# Nanobody design against exodeoxyribonuclease 7 small subunit

Target, exodeoxyribonuclease 7 small subunit (Bacteroidota/Chlorobiota group): MENTFESKLKRLQEIVSHLDQSNITLDESIKLYEEGMELALELRKLLDEAELKIVQLNSKFKNSLKEDKSEDEEF

Starting nanobody, numbered sequentially along the chain: QVQLQESGGGLVQAGGSLRLSCAVSGSISGIISEDWYRQAPGKQRELVASLFLDLITDYADSVKGRFTITRDNAKNTVYLQMNSLKPEDTAVYYCHARVLISSPNGESEDYWGQGTQVTVSS

Predicted structure:
């Protein structure tokens, strides 16, 4: 099944909730912690990439507007 | 709607320790990171410690090995344990939270506490 951002976030939240509970074994805690760390790193990368794309798009449109204004003013 | 309230600042001698607290309330389910920043007089605000999704920690090089960020989920409180304090650590410390608004677009909002003063005397 697909691992969308939302499904990964939901799974991570479940893992954190389980790690807060006192009814799991040490082995289960280690496995959940490993899975949680992998998910958190993946999610952080996805969010950083999305934020960078938005910054790049904003810069592209701002530069396009500046280029239009500069061309008009030059003439 | 997230509210952040810092406490635990004060005056301490170099080499000493303080623990800052940040009580987090409001709509906390969307929080993706909780962080500590600091700002010394005449300097830019800088990231000190970051806690991403209650698992991944990152620290500024200047505080690695001396500061520790943790979270108490039962109390919804984020802590900054500051050990081996130096005069250079003197600053206003701010709690910060990043809240995800739209996961497909990566939209988020930033929330800040009012800050707590830490002064380290030599």

All structures and binding effects here are computed, not measured.

## Trial 1

The starting design, the first baseline, receives p.Ser29Tyr + p.Phe52Tyr + p.Leu55Met + p.Arg98Trp. In CDR2, Phe52 rests on target Ala40, Leu43, Arg44 and Leu47, and Leu55 on target Leu12, Val16, Tyr33, Gly36 and Met37. Ser29 (CDR1) grazes target Gln13, and Arg98 (CDR3) forms a salt bridge with target Glu51.

Predicted binding is reduced, and no reliable pose emerges. Losing the salt bridge while reshaping the hydrophobic contacts may be responsible.

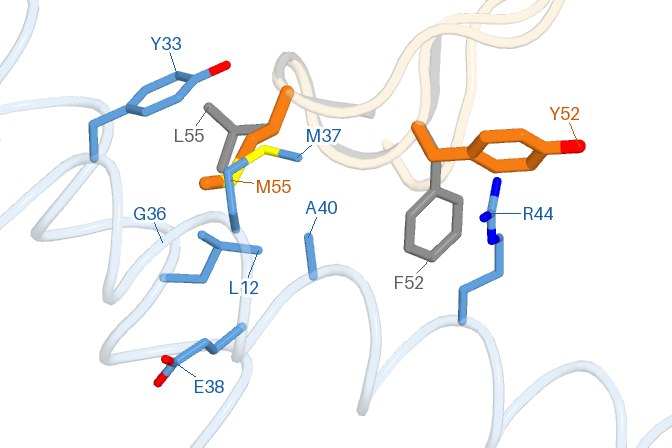
Mutations p.Phe52Tyr + p.Leu55Met overlaid on the baseline pose near target Tyr33, Met37 and Arg44, with old side chains gray, new ones orange and target residues blue. The close-ups each come from a single predicted structure, whose polar contacts are dashed; the text counts only contacts that most of the models share.

## Trial 2

The mutations are p.Leu55Phe + p.Asp58Leu + p.Ser103Phe. Leu55 occupies its hydrophobic patch, Asp58 (CDR2) pairs with target Arg44, and Ser103 (CDR3) touches target Phe5 and hydrogen-bonds to Glu6.

The variant scores below the baseline and cannot be placed with confidence. Its greasier side chains cannot make either polar bond, a plausible cost.

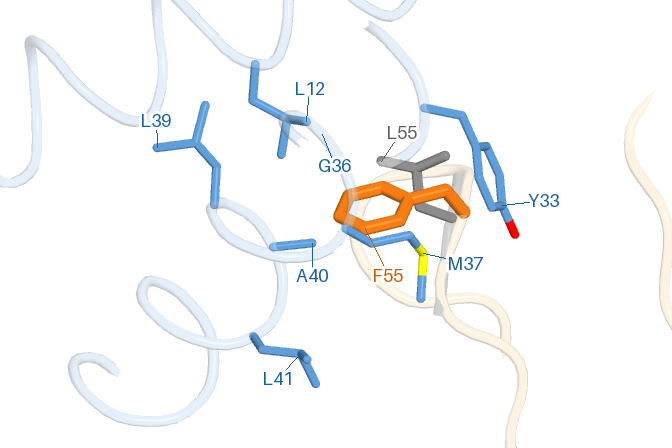
Overlay of p.Leu55Phe near target Tyr33, Gly36 and Met37.

## Trial 3

This trial combines p.Leu55Glu + p.Ile56Val + p.Leu100Tyr + p.Ser103Lys. Next to Leu55, Ile56 contacts target Met37, Ala40, Leu41 and Arg44. In CDR3, Leu100 and Ser103 both meet target Phe5.

Predicted affinity falls, leaving the pose uncertain. Glu55 is a suspect, since burying a charge among hydrophobic residues is costly.

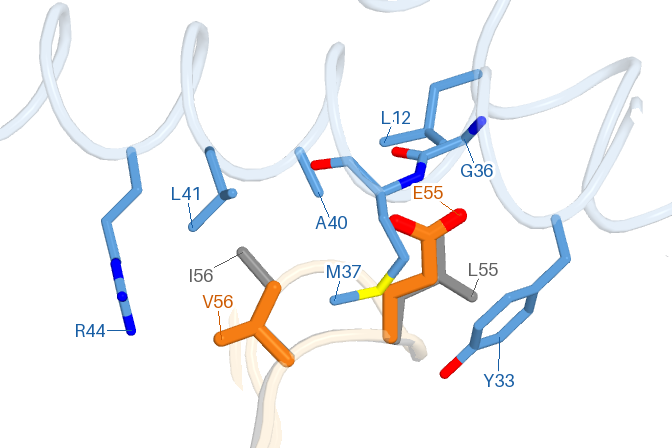
Overlay of p.Leu55Glu + p.Ile56Val near target Met37, Ala40 and Leu41.

## Trial 4

With p.Phe52Ser + p.Leu53Tyr + p.Asp58Glu, all changes lie in CDR2. Phe52 and Leu53 share target Leu43, Leu53 also reaches target Leu12, and Asp58 pairs with target Arg44.

The variant comes out behind in the prediction, without a dependable pose. Serine probably leaves bare much of the surface that the phenyl ring covers.

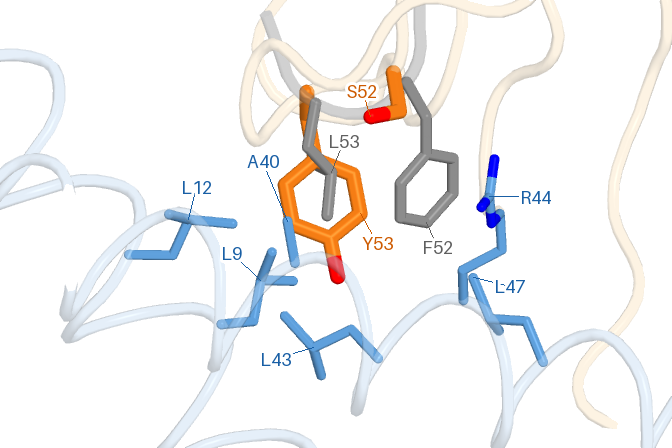
Overlay of p.Leu53Tyr + p.Phe52Ser near target Leu12, Leu43 and Leu47.

## Trial 5

Next is p.Leu55Thr + p.Ile56Thr + p.Arg98Tyr. Leu55 and Ile56 both lean on target Met37, while Arg98 pairs with target Glu51.

The set is expected to hurt, and its placement is unresolved. Threonines offer less hydrophobic surface and tyrosine lacks the charge, so either loss could matter.

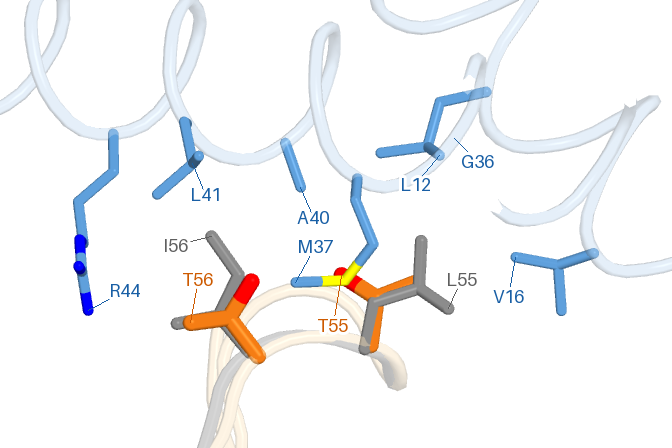
Overlay of p.Leu55Thr + p.Ile56Thr near target Val16, Met37 and Leu41.

## Trial 6

In p.Phe52Val + p.Leu55Ser + p.Ile56Glu + p.Asn105Pro, the CDR2 residues being replaced cover the target helix from Tyr33 to Leu47. Asn105 (CDR3) only brushes target Ala50 and Ile54.

Predicted binding is reduced, with no trustworthy complex. Smaller or charged side chains likely strip CDR2 of its hydrophobic hold.

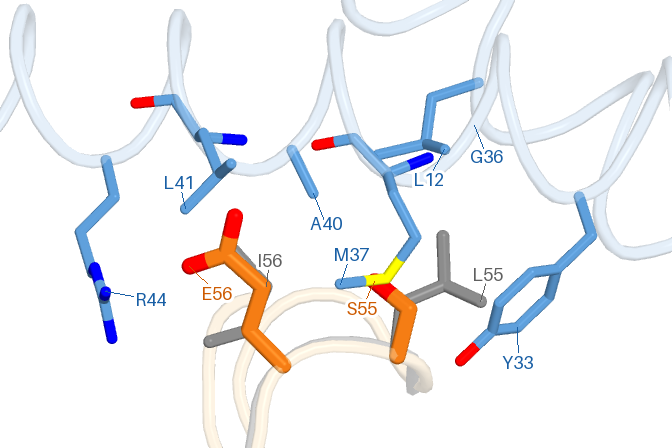
Overlay of p.Leu55Ser + p.Ile56Glu near target Met37, Leu41 and Arg44.

## Trial 7

The variant carries p.Ile56Tyr + p.Arg98Tyr + p.Leu100Trp + p.Asn105Val. The original residues meet the target around Leu41, Glu51, Phe5 and, faintly, Ile54, respectively.

It scores below the baseline and finds no convincing pose. The aromatic rings may crowd the interface, and the salt bridge to target Glu51 is no longer possible.

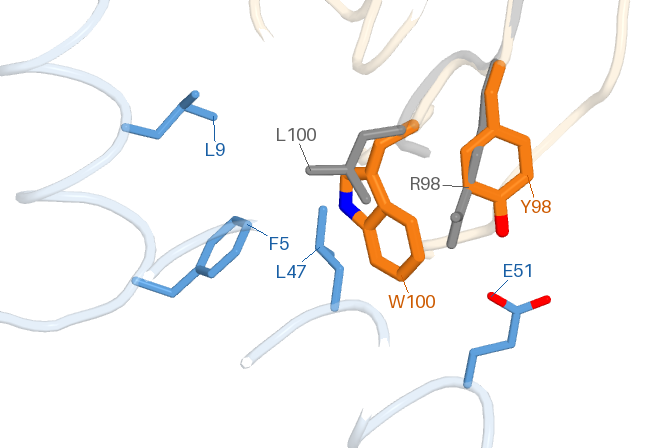
Overlay of p.Leu100Trp + p.Arg98Tyr near target Phe5, Leu47 and Glu51.

## Trial 8

Here the changes are p.Phe52Tyr + p.Leu53Ile + p.Gly106Asp. Phe52 and Leu53 flank target Leu43, and Gly106 (CDR3) skims target Leu47 and Ala50.

Predicted affinity falls, and the binding mode is unclear. The added hydroxyl and carboxylate may both be poorly suited to these largely nonpolar surroundings.

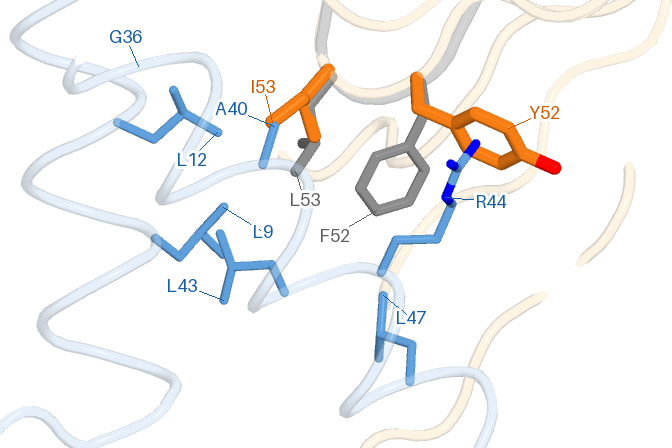
Overlay of p.Leu53Ile + p.Phe52Tyr near target Leu12, Ala40 and Leu43.

## Trial 9

The set p.Phe52Val + p.Leu55Ile + p.Ile56Leu swaps hydrophobic residues for others. Phe52 and Ile56 share target Ala40 and Arg44, and Leu55 sits against target Gly36.

This design comes out behind in the prediction and has no settled pose. Hydrophobicity alone seems insufficient, so size and branching probably count too.

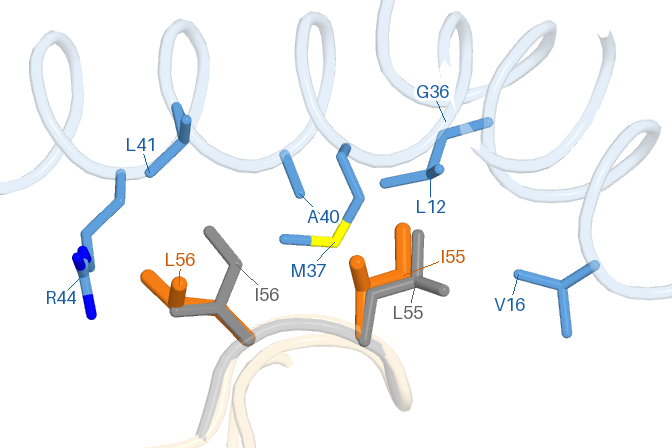
Overlay of p.Leu55Ile + p.Ile56Leu near target Gly36, Met37 and Ala40.

## Trial 10

Under test is p.Ser29Tyr + p.Leu55Ser + p.Asn105Met. Ser29 and Asn105 lie at the margins, near target Gln13 and Ile54, whereas Leu55 spans target Val16 and Tyr33.

The mutations are expected to hurt, and the pose is in doubt. Ser55 is the likeliest cause, as it alone replaces a well-packed residue.

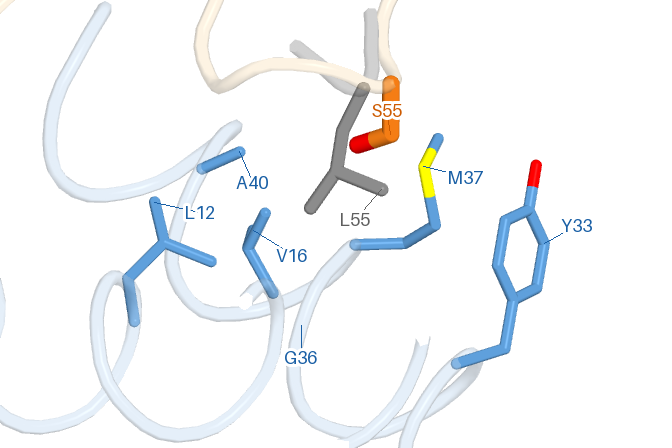
Overlay of p.Leu55Ser near target Leu12, Val16 and Tyr33.

## Trial 11

CDR3 receives p.Asn105Thr + p.Glu107Leu + p.Asp110Asn. Asn105 brushes target Ala50 and Ile54, and neither acidic residue has a lasting target contact.

Predicted binding is improved, and this becomes the baseline. Leu107 settles against target Ala50, Glu51 and Ile54, Thr105 grazes Ile54, and Asn110 stays free. Added packing and less negative charge near target Glu51 may outweigh the loss of binder Ser103's hydrogen bond.

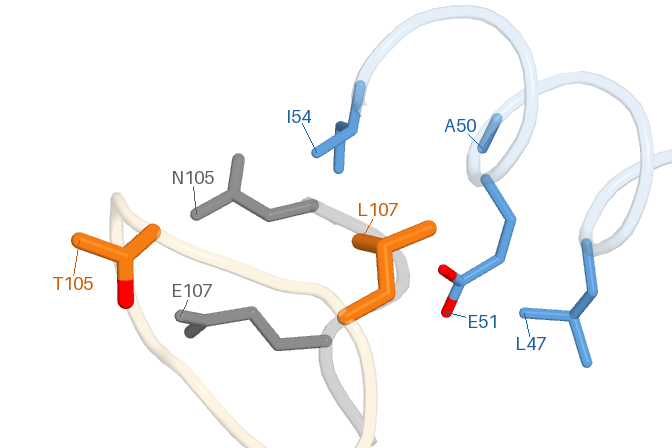
Mutations p.Glu107Leu + p.Asn105Thr near target Ala50, Glu51 and Ile54.

## Trial 12

The baseline takes p.Phe52Tyr + p.Asp58Glu + p.Leu100Tyr + p.Leu107Tyr. Phe52 and Asp58 engage target Arg44, Leu100 meets target Phe5, and Leu107 lies by target Ile54.

Predicted affinity falls sharply, and no credible pose remains. Tyrosine may be too large or polar at one or more of these packed sites.

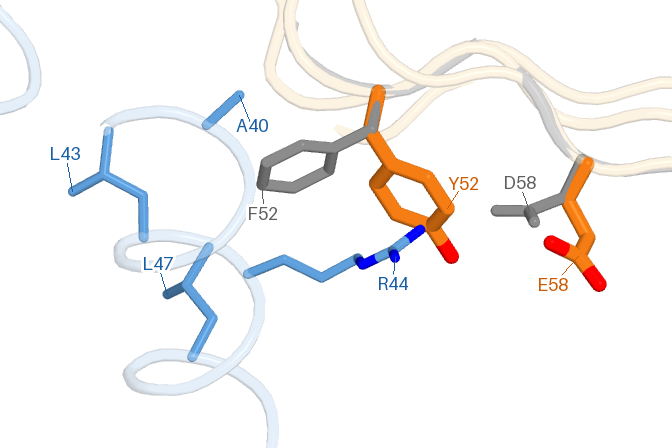
Overlay of p.Phe52Tyr + p.Asp58Glu near target Ala40, Arg44 and Leu47.

## Trial 13

The mutations are p.Leu53Met + p.Gly106His + p.Ser108Asp. Leu53 now touches target Leu9, Leu12 and Leu43, Gly106 skims target Ile54, and Ser108 hydrogen-bonds to target Glu51.

The variant scores above the baseline and replaces it. Met53 keeps target Leu9 and Leu12, His106 stays marginal, and Asp108 loses the hydrogen bond. Binder Leu107 gains target Leu47, and framework Asn73 regains packing against target Asp20, but the contacts do not clearly explain the gain.

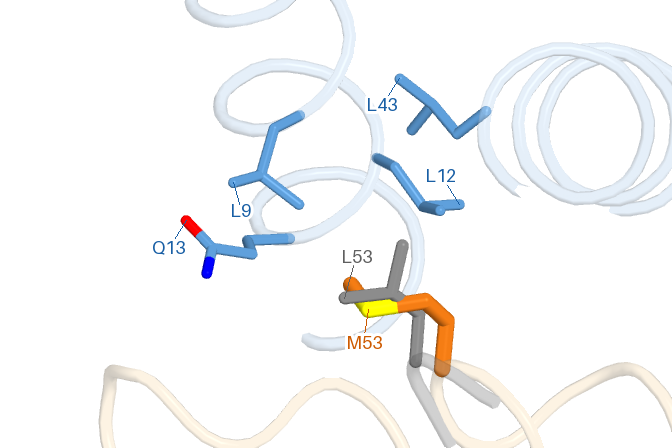
Mutation p.Leu53Met near target Leu9, Leu12 and Leu43.

## Trial 14

This trial applies p.Asp58Glu + p.Arg98Lys + p.His106Leu. Asp58 and Arg98 pair with target Arg44 and Glu51, and His106 grazes target Ile54.

Predicted binding is reduced. Both salt bridges survive and Leu106 reaches target Phe5 and Ala50, but binder Leu107 lets go of target Leu47, Ala50 and Glu51. The contacts single out no cause.

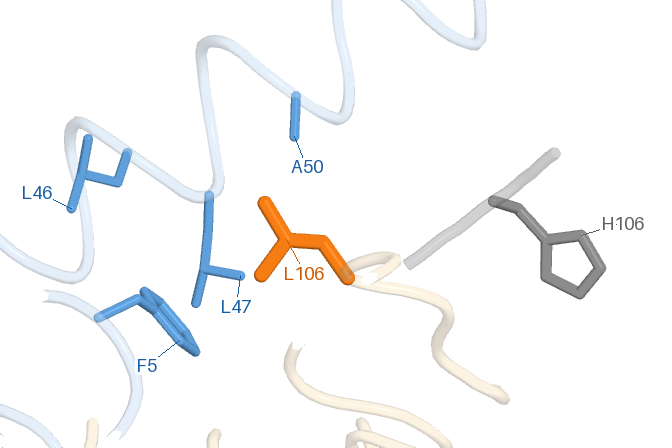
Mutation p.His106Leu near target Phe5, Leu46 and Ala50, with the old binder overlaid on the new pose.

## Trial 15

Next comes p.Asp54Arg + p.Ile56Val + p.His106Leu + p.Asp108Thr. Asp54 (CDR2) touches target Val16, and Ile56 covers target Met37, Ala40, Leu41 and Arg44. His106 is peripheral and Asp108 makes no stable contact.

The design comes out ahead in the prediction and is the new baseline. Arg54 keeps target Val16, Val56 keeps Met37 and Leu41, and Thr108 brushes Leu47 and Glu51. Leu106 nestles among target Phe5, Leu46, Leu47 and Ala50 as binder Leu107 withdraws.

Binder Ile32 gains target Leu47, while Arg98 now bonds to target Asp48 and the Leu47 backbone. Leu106 also appears in trial 14, so its benefit, if any, likely depends on context. Shedding negative charge may also suit this acidic target.

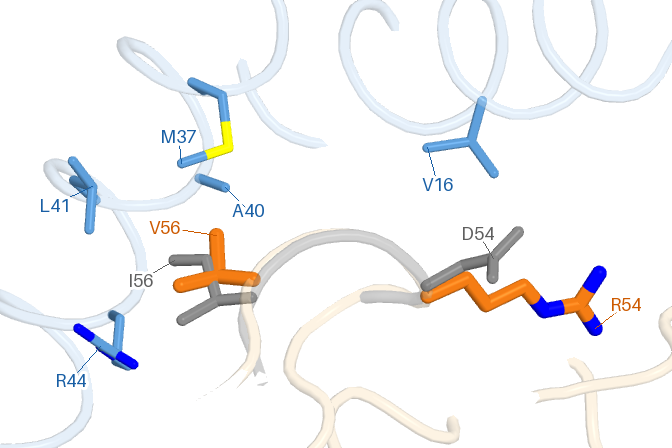
Mutations p.Ile56Val + p.Asp54Arg near target Val16, Met37 and Leu41.

## Trial 16

In p.Met53Leu + p.Asp58Glu + p.Arg98Lys, the outgoing residues contact target Leu9 and Leu12 (Met53), Arg44 (Asp58), and Leu47 and Asp48 (Arg98).

Predicted binding is essentially unchanged, so the baseline stays. Leu53 adds target Leu43, Glu58 holds Arg44, and Lys98 pairs with Glu51 instead. Binder Val56 and Leu106 lose some packing, so gains and losses may cancel.

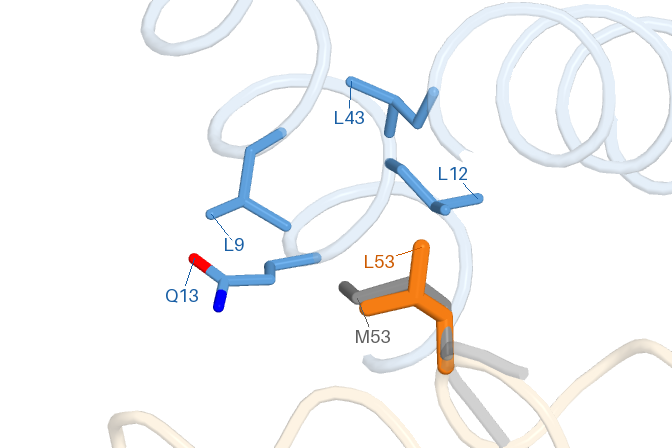
Mutation p.Met53Leu near target Leu9, Leu12 and Leu43.

## Trial 17

CDR2 takes p.Phe52Met + p.Met53Ile + p.Val56Trp. Phe52 spans target Ala40 to Leu47, Met53 meets target Leu9 and Leu12, and Val56 touches target Met37 and Leu41.

The variant scores below the baseline. The pose shifts, with Trp56 spreading across both target helices and hydrogen-bonding to the Tyr33 backbone. Met52 loses target Leu43 and Leu47, Ile53 makes only light contact, and binder Asn73 loses its hydrogen bond to target Asp20. The bulky ring may gain its contacts at its neighbors' expense.

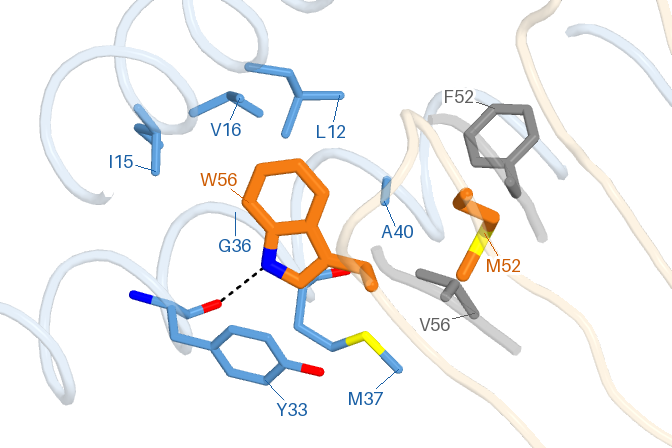
Mutations p.Val56Trp + p.Phe52Met near target Val16, Tyr33 and Ala40.

## Trial 18

The changes are p.Phe52Asp + p.Pro104Leu + p.Leu106Lys. Phe52 and Leu106 both press on target Leu47, and Pro104 (CDR3) grazes target Glu6.

Predicted binding is greatly reduced, and the complex cannot be modelled reliably. Placing charges at both hydrophobic sites is the probable reason.

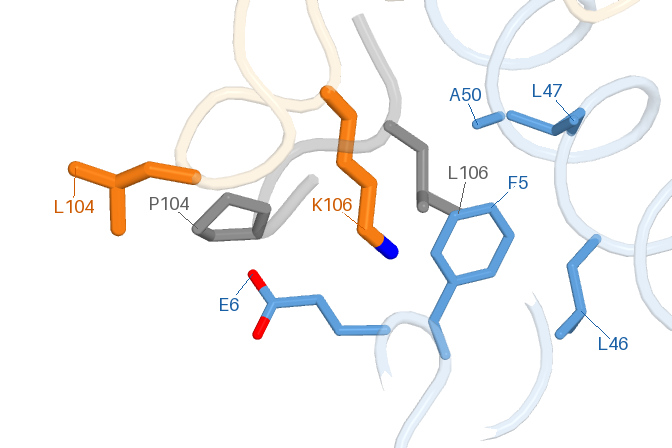
Overlay of p.Leu106Lys + p.Pro104Leu near target Phe5, Glu6 and Leu47.

## Final design and target preferences

The best design comes from trial 15 and accumulates the mutations of trials 11, 13 and 15. Its predicted binding is far above that of the start, with moderate confidence in the interface.

Final sequence: QVQLQESGGGLVQAGGSLRLSCAVSGSISGIISEDWYRQAPGKQRELVASLFMRLVTDYADSVKGRFTITRDNAKNTVYLQMNSLKPEDTAVYYCHARVLISSPTLLTENYWGQGTQVTVSS

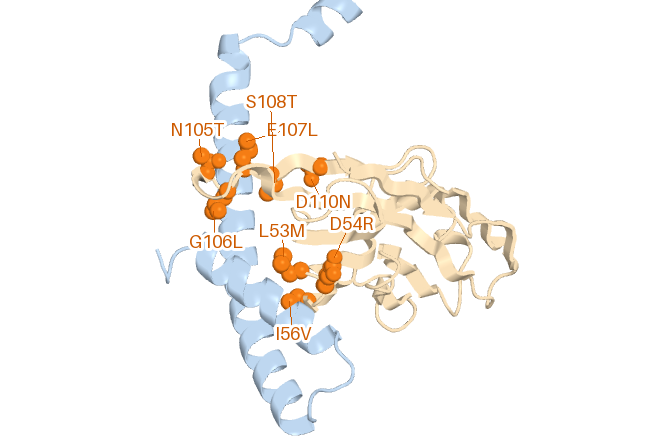
The final complex, with the target pale blue, the binder pale orange and side chains that differ from the start as orange spheres.

The predictions favor hydrophobic side chains fitted to the target's helical face, though no mutation is tested alone. In the binder's CDR2, they favor Phe52 over target Ala40 to Leu47 and Leu55 by Tyr33 to Met37; every variant replacing either comes out behind. Methionine or leucine suits position 53, and valine or isoleucine position 56. In CDR3, Leu100 and Leu106 cover target Phe5 and the patch around Leu47.

At the edges, the predictions favor an acid at binder position 58 for target Arg44, a base at 98 for target Asp48 or Glu51, and Asn73 for target Asp20. They argue against charged or small polar residues at the hydrophobic sites, and against bulky aromatics at binder positions 56, 98 and 100.